The target is a helix-turn-helix domain protein from Methanoplanus.

Target sequence: MDEILIFGTLVKELRNQRDLSQEKLAAKTGLDRTFISLIENGKRNPTLLTLLKISGAFGLAPSELMLEFEKRLVEAEEKTPENTPGGKV

Starting nanobody sequence: QVKLEESGGGLVQAGGSLRLSCAASGSVSSINWIGWFRQAPGKEREFVADIALRSGSTYYADSVKGRFTIYRDNYKNTVYLQMNSLKPEDTAVYYCNAFVFSEFKNYWGQGTQVTVSS

Here is the predicted structure of the unmutated complex.
């Protein structure tokens, strides 16, 4: 499970839901467009301050963004195809 | 579910003004932001402006900054787009859009025509 990519995918999906380009999201967050691309592709671990900027740009409380992220982490964990005996103990 | 109804479109001379309205109904407490997009014939839909309902923060496309103002009614689930100094390039169908984060879903109105004659 790649938590950084799961977060980046969430950011990308939110941006697409608002029909925003990476450049427009960069403008709303005060971040570089390249930095947005790295985050969306799971190539950069965002700081707390970066999370606050991203949630603010989407009009979300940080808790709302993190709740959806947590939901996606749980969903990814439940869908892992590995046969893990420890999951039954 | 959220339902959006636009009004206020019409024909206006260049330099004139119009105010668009978007009335939201249904699960309106779930809406995180309301905004406006527009689509001219043969062009892709483009962002115009939005307002985050929790904070009141607004954002505008560069092409409309200083001319358009988005705001909401304190008593109604209605968002307005005041369009001043209109140009022929502003001619488009204007769509209201609402995003509900808990559903991860966009809602769209039917659109209202704005025509700016030269």
């Amino acid at each position: 499970m790649d938590e950084i990519l799961i977060f980046g995918t969430l950011v990308k999906e939110l941006r697409n839901q608002r029909d925003l380009s990476q450049e427009k999201l960069a403008a709303k967050t005060g971040l570089d467009r390249t930095f947005i691309s790295l985050i969306e592709n799971g190539k950069r671990n965002p700081t707390l301050l970066t999370l606050l900027k991203i949630s603010g740009a989407f009009g979300l409380a940080p808790s709302e963004l993190m709740l959806e992220f947590e939901k996606r982490l749980v969903e990814a964990e439940e869908k892992t195809p590995e046969n893990t005996p420890g999951g039954k103990v | 579910q959220v339902k959006l109804e636009e009004s206020g479109g019409g024909l206006v001379q260049a330099g004139g003004s119009l105010r668009l309205s978007c009335a939201a109904s249904g699960s309106v407490s779930s809406i995180n932001w309301i905004g406006w997009f527009r689509q001219a014939p043969g062009k892709e839909r483009e962002f115009v402006a939005d307002i985050a309902l929790r904070s009141g923060s607004t954002y505008y496309a560069d092409s409309v900054k200083g001319r358009f103002t988005i705001y909401r009614d304190n008593y109604k689930n209605t968002v307005y787009l005041q369009m001043n100094s209109l140009k022929p390039e502003d001619t488009a169908v204007y769509y209201c859009n609402a995003f509900v984060f808990s559903e991860f879903k966009n809602y769209w109105g039917q659109g209202t025509q704005v025509t700016v004659s030269s």

All structures and binding effects described here are computed predictions, not measurements.

## Mutant 1: R54F, F104R, N106S

In the starting binder, our first baseline, R54 in CDR2 forms a salt bridge with target E64. In CDR3, F104 rests on target L10, E13 and L14, and N106 hydrogen-bonds to target Q17. With R54F, F104R and N106S, predicted recognition is far poorer. No reliable pose emerges, and the three effects cannot be separated.

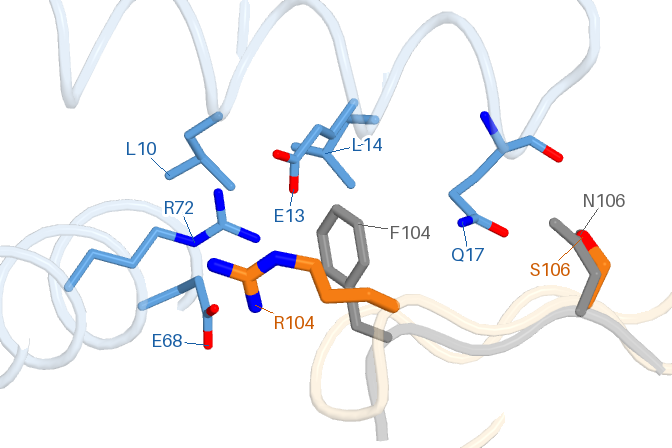
F104R and N106S overlaid on the baseline pose near target L10, E13, L14 and Q17, with old side chains gray, new ones orange and target residues blue. These views use one predicted model apiece and draw its polar contacts as dashes; a bond that most other predictions lack is treated as absent in the text.

## Mutant 2: N32M, F101Y, F104V

Binder N32, in CDR1, grazes target L60 and E64. Binder F101 covers target L14, L60, E64, L65 and E68, sharing L14 with binder F104. Scoring these substitutions suggests much poorer binding. The pose is uncertain, but disturbing both phenylalanines may spoil the fit against the target's leucines.

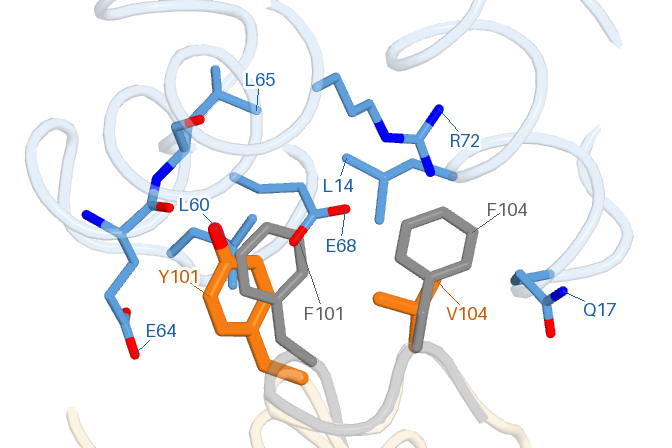
F101Y and F104V overlaid on the baseline pose near target L14, L60, E64 and E68.

## Mutant 3: A52T, F101I, E103S

Let's talk about A52T, F101I and E103S, where only F101, on the leucine patch, starts with steady target contacts. Together they help predicted binding and become the baseline.

Binder T52 reaches target G59, while I101 keeps the phenylalanine's partners except L65. Binder R54 trades its salt bridge for packing on target L60 and A61. The branched side chains may seat the loops better, though no single substitution can take the credit.

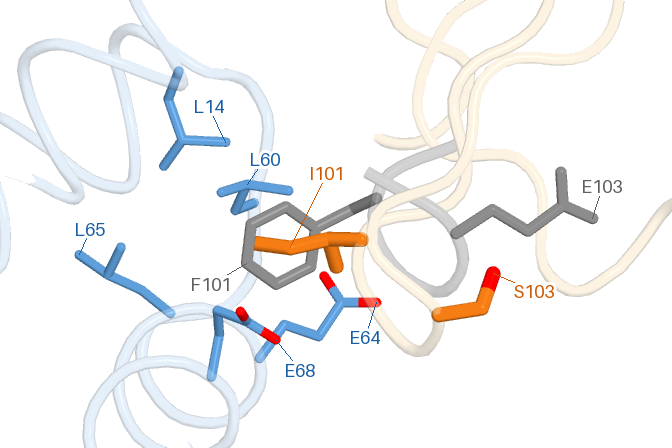
F101I and E103S with target L14, L60, E64, L65 and E68.

## Mutant 4: N32W, R54K, I101R

Binder N32 now hydrogen-bonds to target E64, and N32, R54 and I101 all lean on target L60. In this mutant, modelled recognition is far poorer, with no dependable pose. Added bulk at 32 or a charge among the leucines could be responsible.

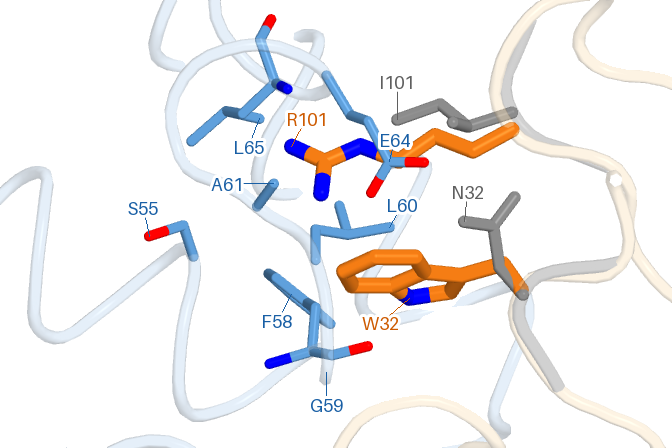
I101R and N32W overlaid on the baseline pose near target L60, E64 and L65.

## Mutant 5: D50Y

Binder D50, in CDR2, forms a salt bridge with target R18. Scoring D50Y suggests far weaker binding. The binder cannot be placed reliably, plausibly because tyrosine removes the arginine's charge partner and adds a large ring.

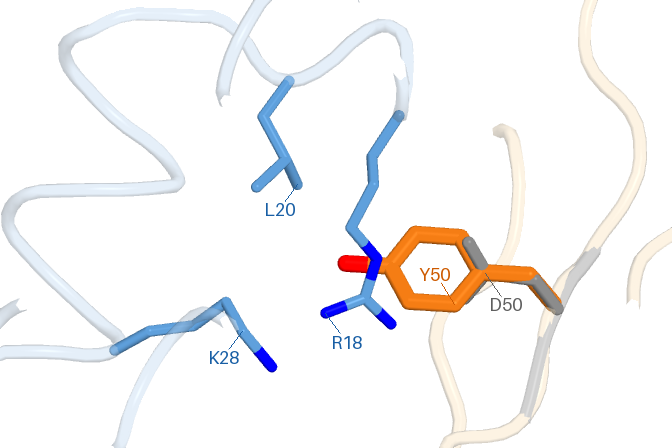
D50Y overlaid on the baseline pose near target R18, L20 and K28.

## Mutant 6: W33Y, T52S, I101F

Consider W33Y, T52S and I101F. Binder W33, in CDR1, lies against target Q17, R18 and F58, while T52 meets target G59 and I101 covers the leucine patch. The combination badly hurts predicted binding and leaves the pose unresolved. Smaller side chains at 33 and 52 may leave gaps, but none of the changes is isolated here.

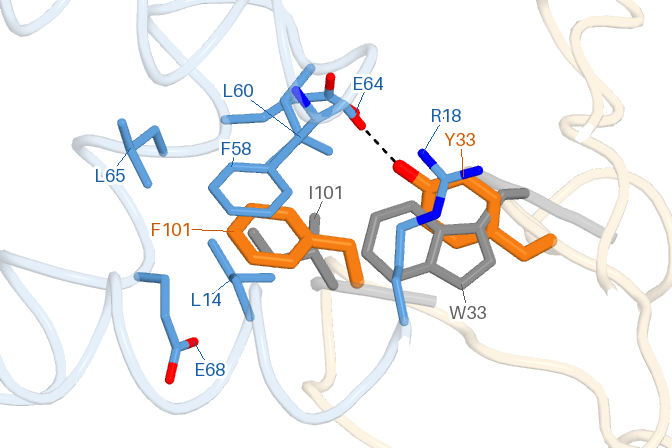
I101F and W33Y with target L14, R18, F58 and L60.

## Mutant 7: S55D

Binder S55, in CDR2, has no lasting contact with the target. In the S55D mutant, predicted recognition is better, so the substitution joins the baseline.

The aspartate only brushes target G59, but binder W33 gains packing on target L14, and binder T52 gains a hydrogen bond to target R18. The benefit may therefore be indirect, through how the loops settle.

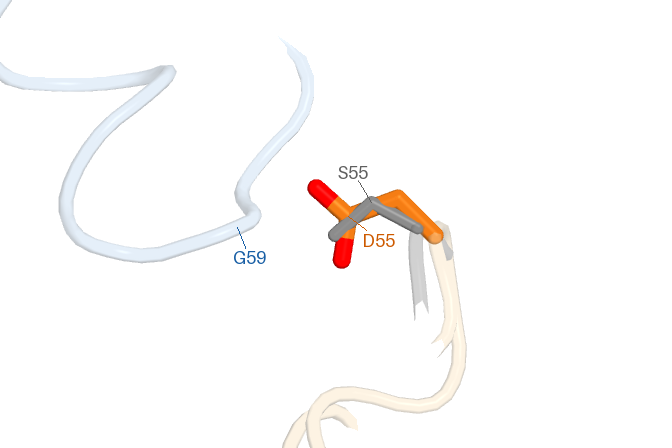
S55D beside target G59.

## Mutant 8: N106H

Binder N106 hydrogen-bonds to target Q17. Scoring N106H suggests poorer binding. Histidine keeps that bond and adds packing against the same glutamine, so the contacts do not explain the loss.

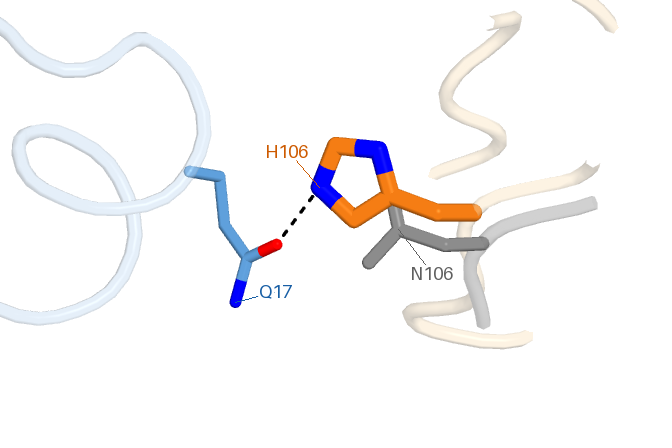
N106H beside target Q17.

## Mutant 9: R54S

Let's turn to R54S, which shortens a side chain lying along target L60 and A61. It sharply hurts predicted binding. Serine hydrogen-bonds to the backbone of target G59, apparently a poor exchange for the packing that arginine's long chain provides.

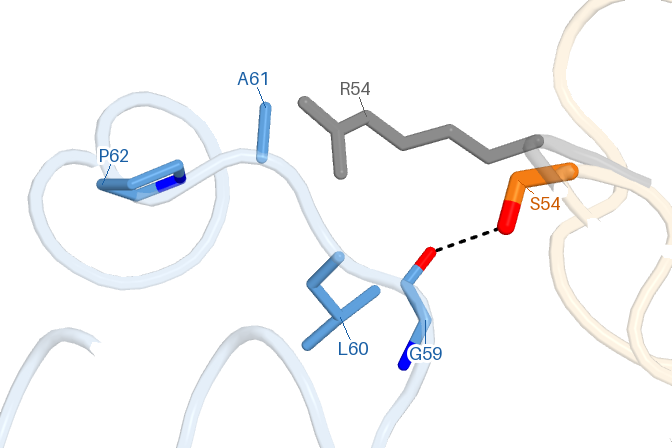
R54S with target G59, L60, A61 and P62.

## Mutant 10: W33Y, R54S, Y59S

Binder W33 touches target L14, Q17, R18 and F58 and hydrogen-bonds to the F58 backbone. In CDR2, R54 covers target L60 and A61, and Y59 meets target L20. With all three replaced, computed recognition is far poorer. There is no trustworthy pose, and since R54S is costly alone, we learn little about the other two.

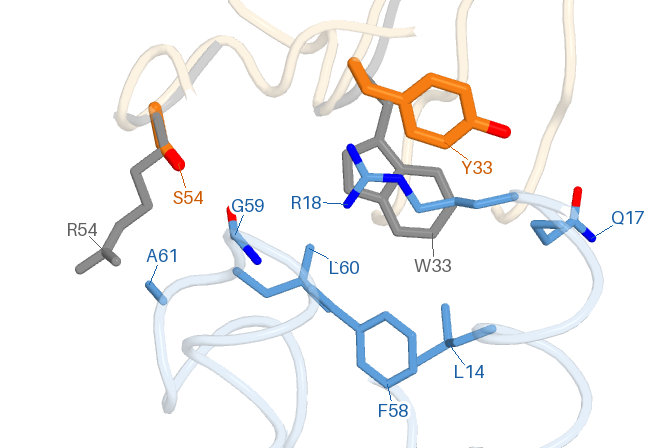
W33Y and R54S overlaid on the baseline pose near target R18, F58, L60 and A61.

## Mutant 11: W33F, T52I, F104I

Binder W33 and T52 hydrogen-bond to target F58 and R18, respectively, while binder F104 spans target L10, E13, L14 and E68. Scoring the three substitutions suggests much weaker binding. No clear pose results. Neither phenylalanine nor isoleucine offers a side-chain hydrogen bond, which may contribute.

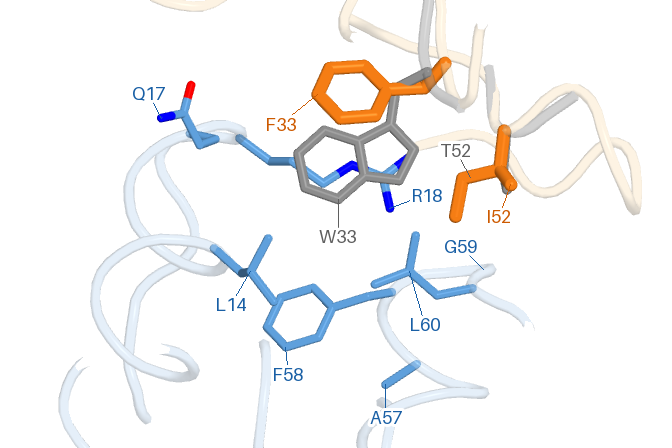
W33F and T52I overlaid on the baseline pose near target R18, F58 and G59.

## Mutant 12: T52D

Now take T52D, which replaces the threonine touching target R18 and G59. It greatly hurts predicted binding, and the placement becomes uncertain. Despite the nearby target arginine, another carboxylate close to binder D50 and D55 may be hard to accommodate.

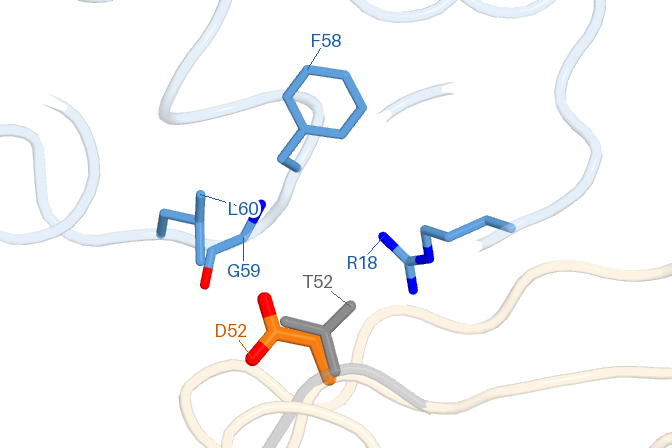
T52D overlaid on the baseline pose near target R18, F58 and G59.

## Mutant 13: L53S

Binder L53, in CDR2, makes no steady target contact. In the L53S mutant, modelled recognition is better, and this becomes the baseline.

Serine also stays clear of the target. Binder R54 gains packing on target G59, while binder T52 loses its hydrogen bond to target R18. A small polar residue may let the loop adjust, though the contacts give no firm explanation.

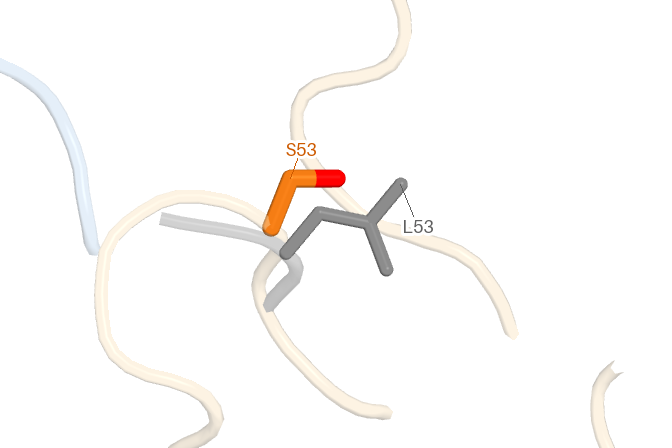
L53S, with no target residue near enough to draw.

## Mutant 14: N32T, Y59L, F104Y

Binder N32 touches target L60 and hydrogen-bonds to E64. Binder Y59 rests on target R18 and L20, and F104 on target L10, E13, L14 and E68. Scoring this mutant suggests roughly unchanged binding, and the baseline stays.

Binder T32 loses the hydrogen bond, L59 keeps both partners, and Y104 retains target L14 and E68. These positions seem to tolerate related side chains, although gains and losses could be cancelling.

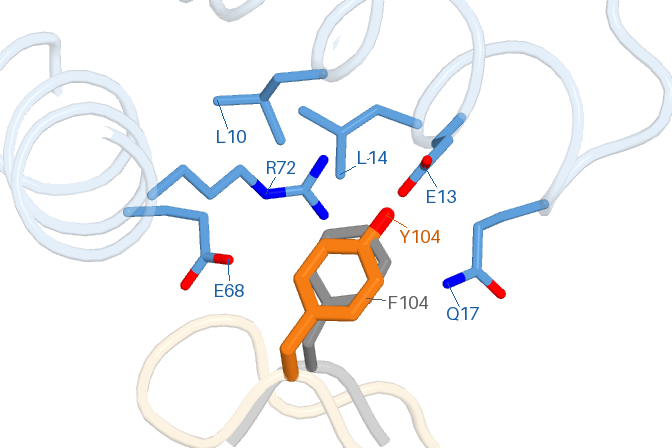
F104Y with target L10, E13, L14 and E68.

## Mutant 15: Y59Q

Let's look at Y59Q, which removes the ring resting on target R18 and L20. It hurts predicted binding. Glutamine touches target R18 and K28 but leaves L20, and binder framework residue F47 loses target R18. Binder F104 gains target Q17, apparently too little to offset the lost hydrophobic packing.

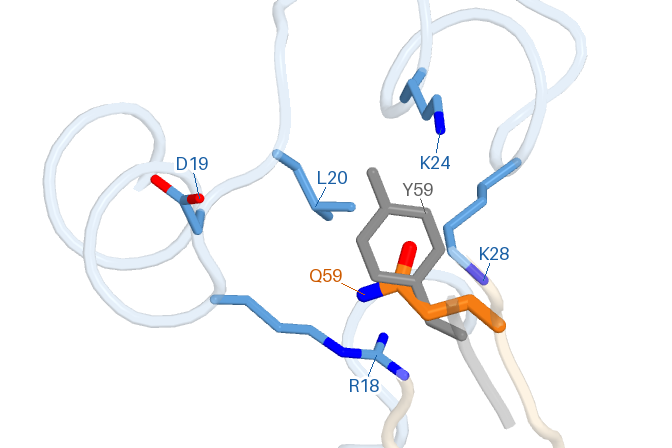
Y59Q with target R18, L20 and K28.

## Mutant 16: T52S

Binder T52 sits against target G59. In the T52S mutant, predicted recognition is poorer. Serine hydrogen-bonds to that glycine's backbone instead of packing against it, suggesting that threonine's methyl group is worth more than the new bond.

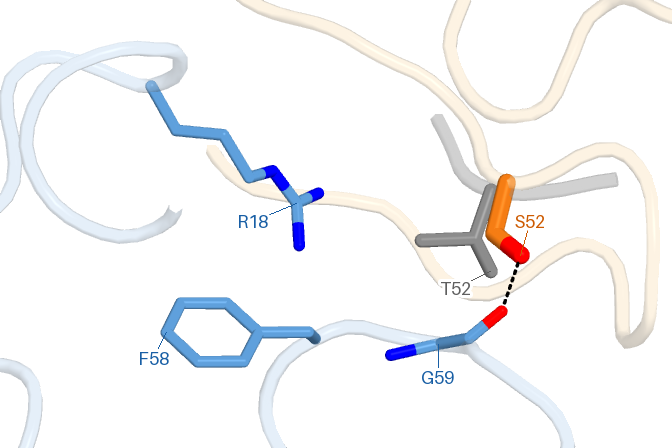
T52S with target R18, F58 and G59.

## Mutant 17: N32S, T52L, I101F

Binder N32 and I101 both touch target L60 and E64, and binder T52 meets target G59. Scoring these substitutions suggests far poorer binding.

Binder S32 loses the hydrogen bond to target E64, L52 shifts onto target R18 and F58, and F101 adds target L65. Although binder R54 gains a bond to the target L60 backbone, W33 loses target L14, Q17 and its bond to F58. The larger side chains may be displacing the tryptophan.

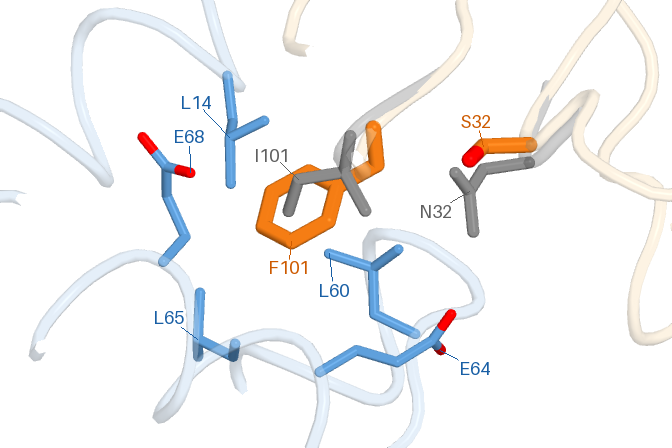
I101F and N32S with target L14, L60, E64 and L65.

## Mutant 18: N32K

Consider N32K, at the asparagine that touches target L60 and hydrogen-bonds to E64. It severely hurts predicted binding. Lysine keeps both partners and forms a salt bridge with the glutamate, but binder I101 loses target L14 and E64. The new charge pair seems to come at the expense of neighbouring packing.

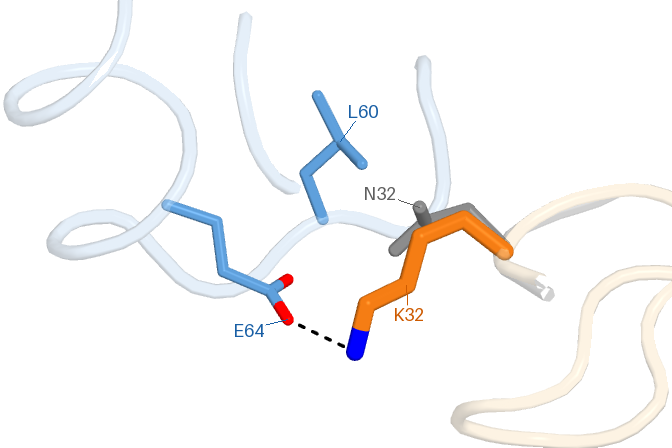
N32K beside target L60 and E64.

## Mutant 19: D50E

Binder D50 pairs with target R18. In the D50E mutant, computed recognition is far poorer. Glutamate keeps the salt bridge and packs against the arginine, but binder F47 loses its contact there. With D50Y in mind, this suggests that side-chain size matters even when charge is preserved.

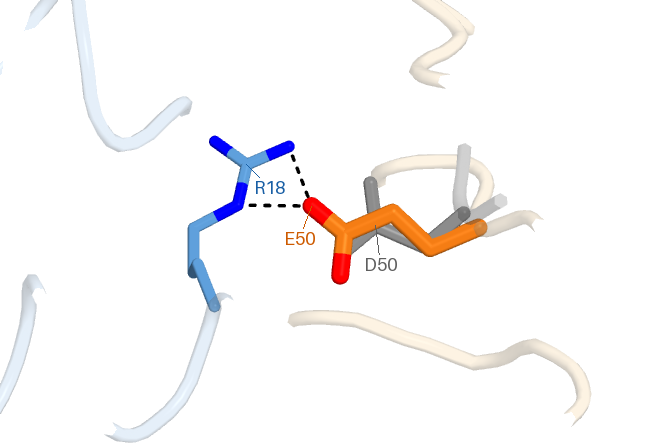
D50E beside target R18.

## What the predictions favor

The best design is mutant 13, which carries A52T, L53S, S55D, F101I and E103S. It is predicted to bind far better than the start, with a confidently modelled interface.

Final sequence: QVKLEESGGGLVQAGGSLRLSCAASGSVSSINWIGWFRQAPGKEREFVADITSRDGSTYYADSVKGRFTIYRDNYKNTVYLQMNSLKPEDTAVYYCNAFVISSFKNYWGQGTQVTVSS

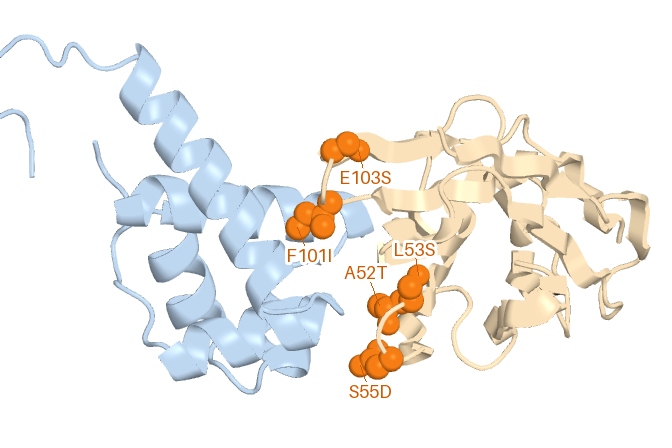
The final complex, with the target pale blue, the binder pale orange and side chains that differ from the start as orange spheres.

Around target R18, the predictions favor a short acid at binder position 50, flanked by W33, F47 and a side chain at 59 hydrophobic enough to pack on target L20. Along target G59 to A61, they favor threonine at binder position 52 and a long arginine at 54. Serine at 53 and aspartate at 55 appear to help indirectly.

The surface around target L14 is covered by binder F99, I101 and F104, although the choices at 101 and 104 are tested only in combinations. Neutral asparagines at binder positions 32 and 106 supply hydrogen bonds to target E64 and Q17. Binder D62 also pairs with target K24, and the backbone of binder S102 bonds to target K71.

The predictions argue against enlarging binder D50, shortening R54, or placing aspartate or serine at 52, lysine at 32, glutamine at 59 or histidine at 106. On this target, they repeatedly favor keeping existing packing over trading it for a new hydrogen bond or salt bridge.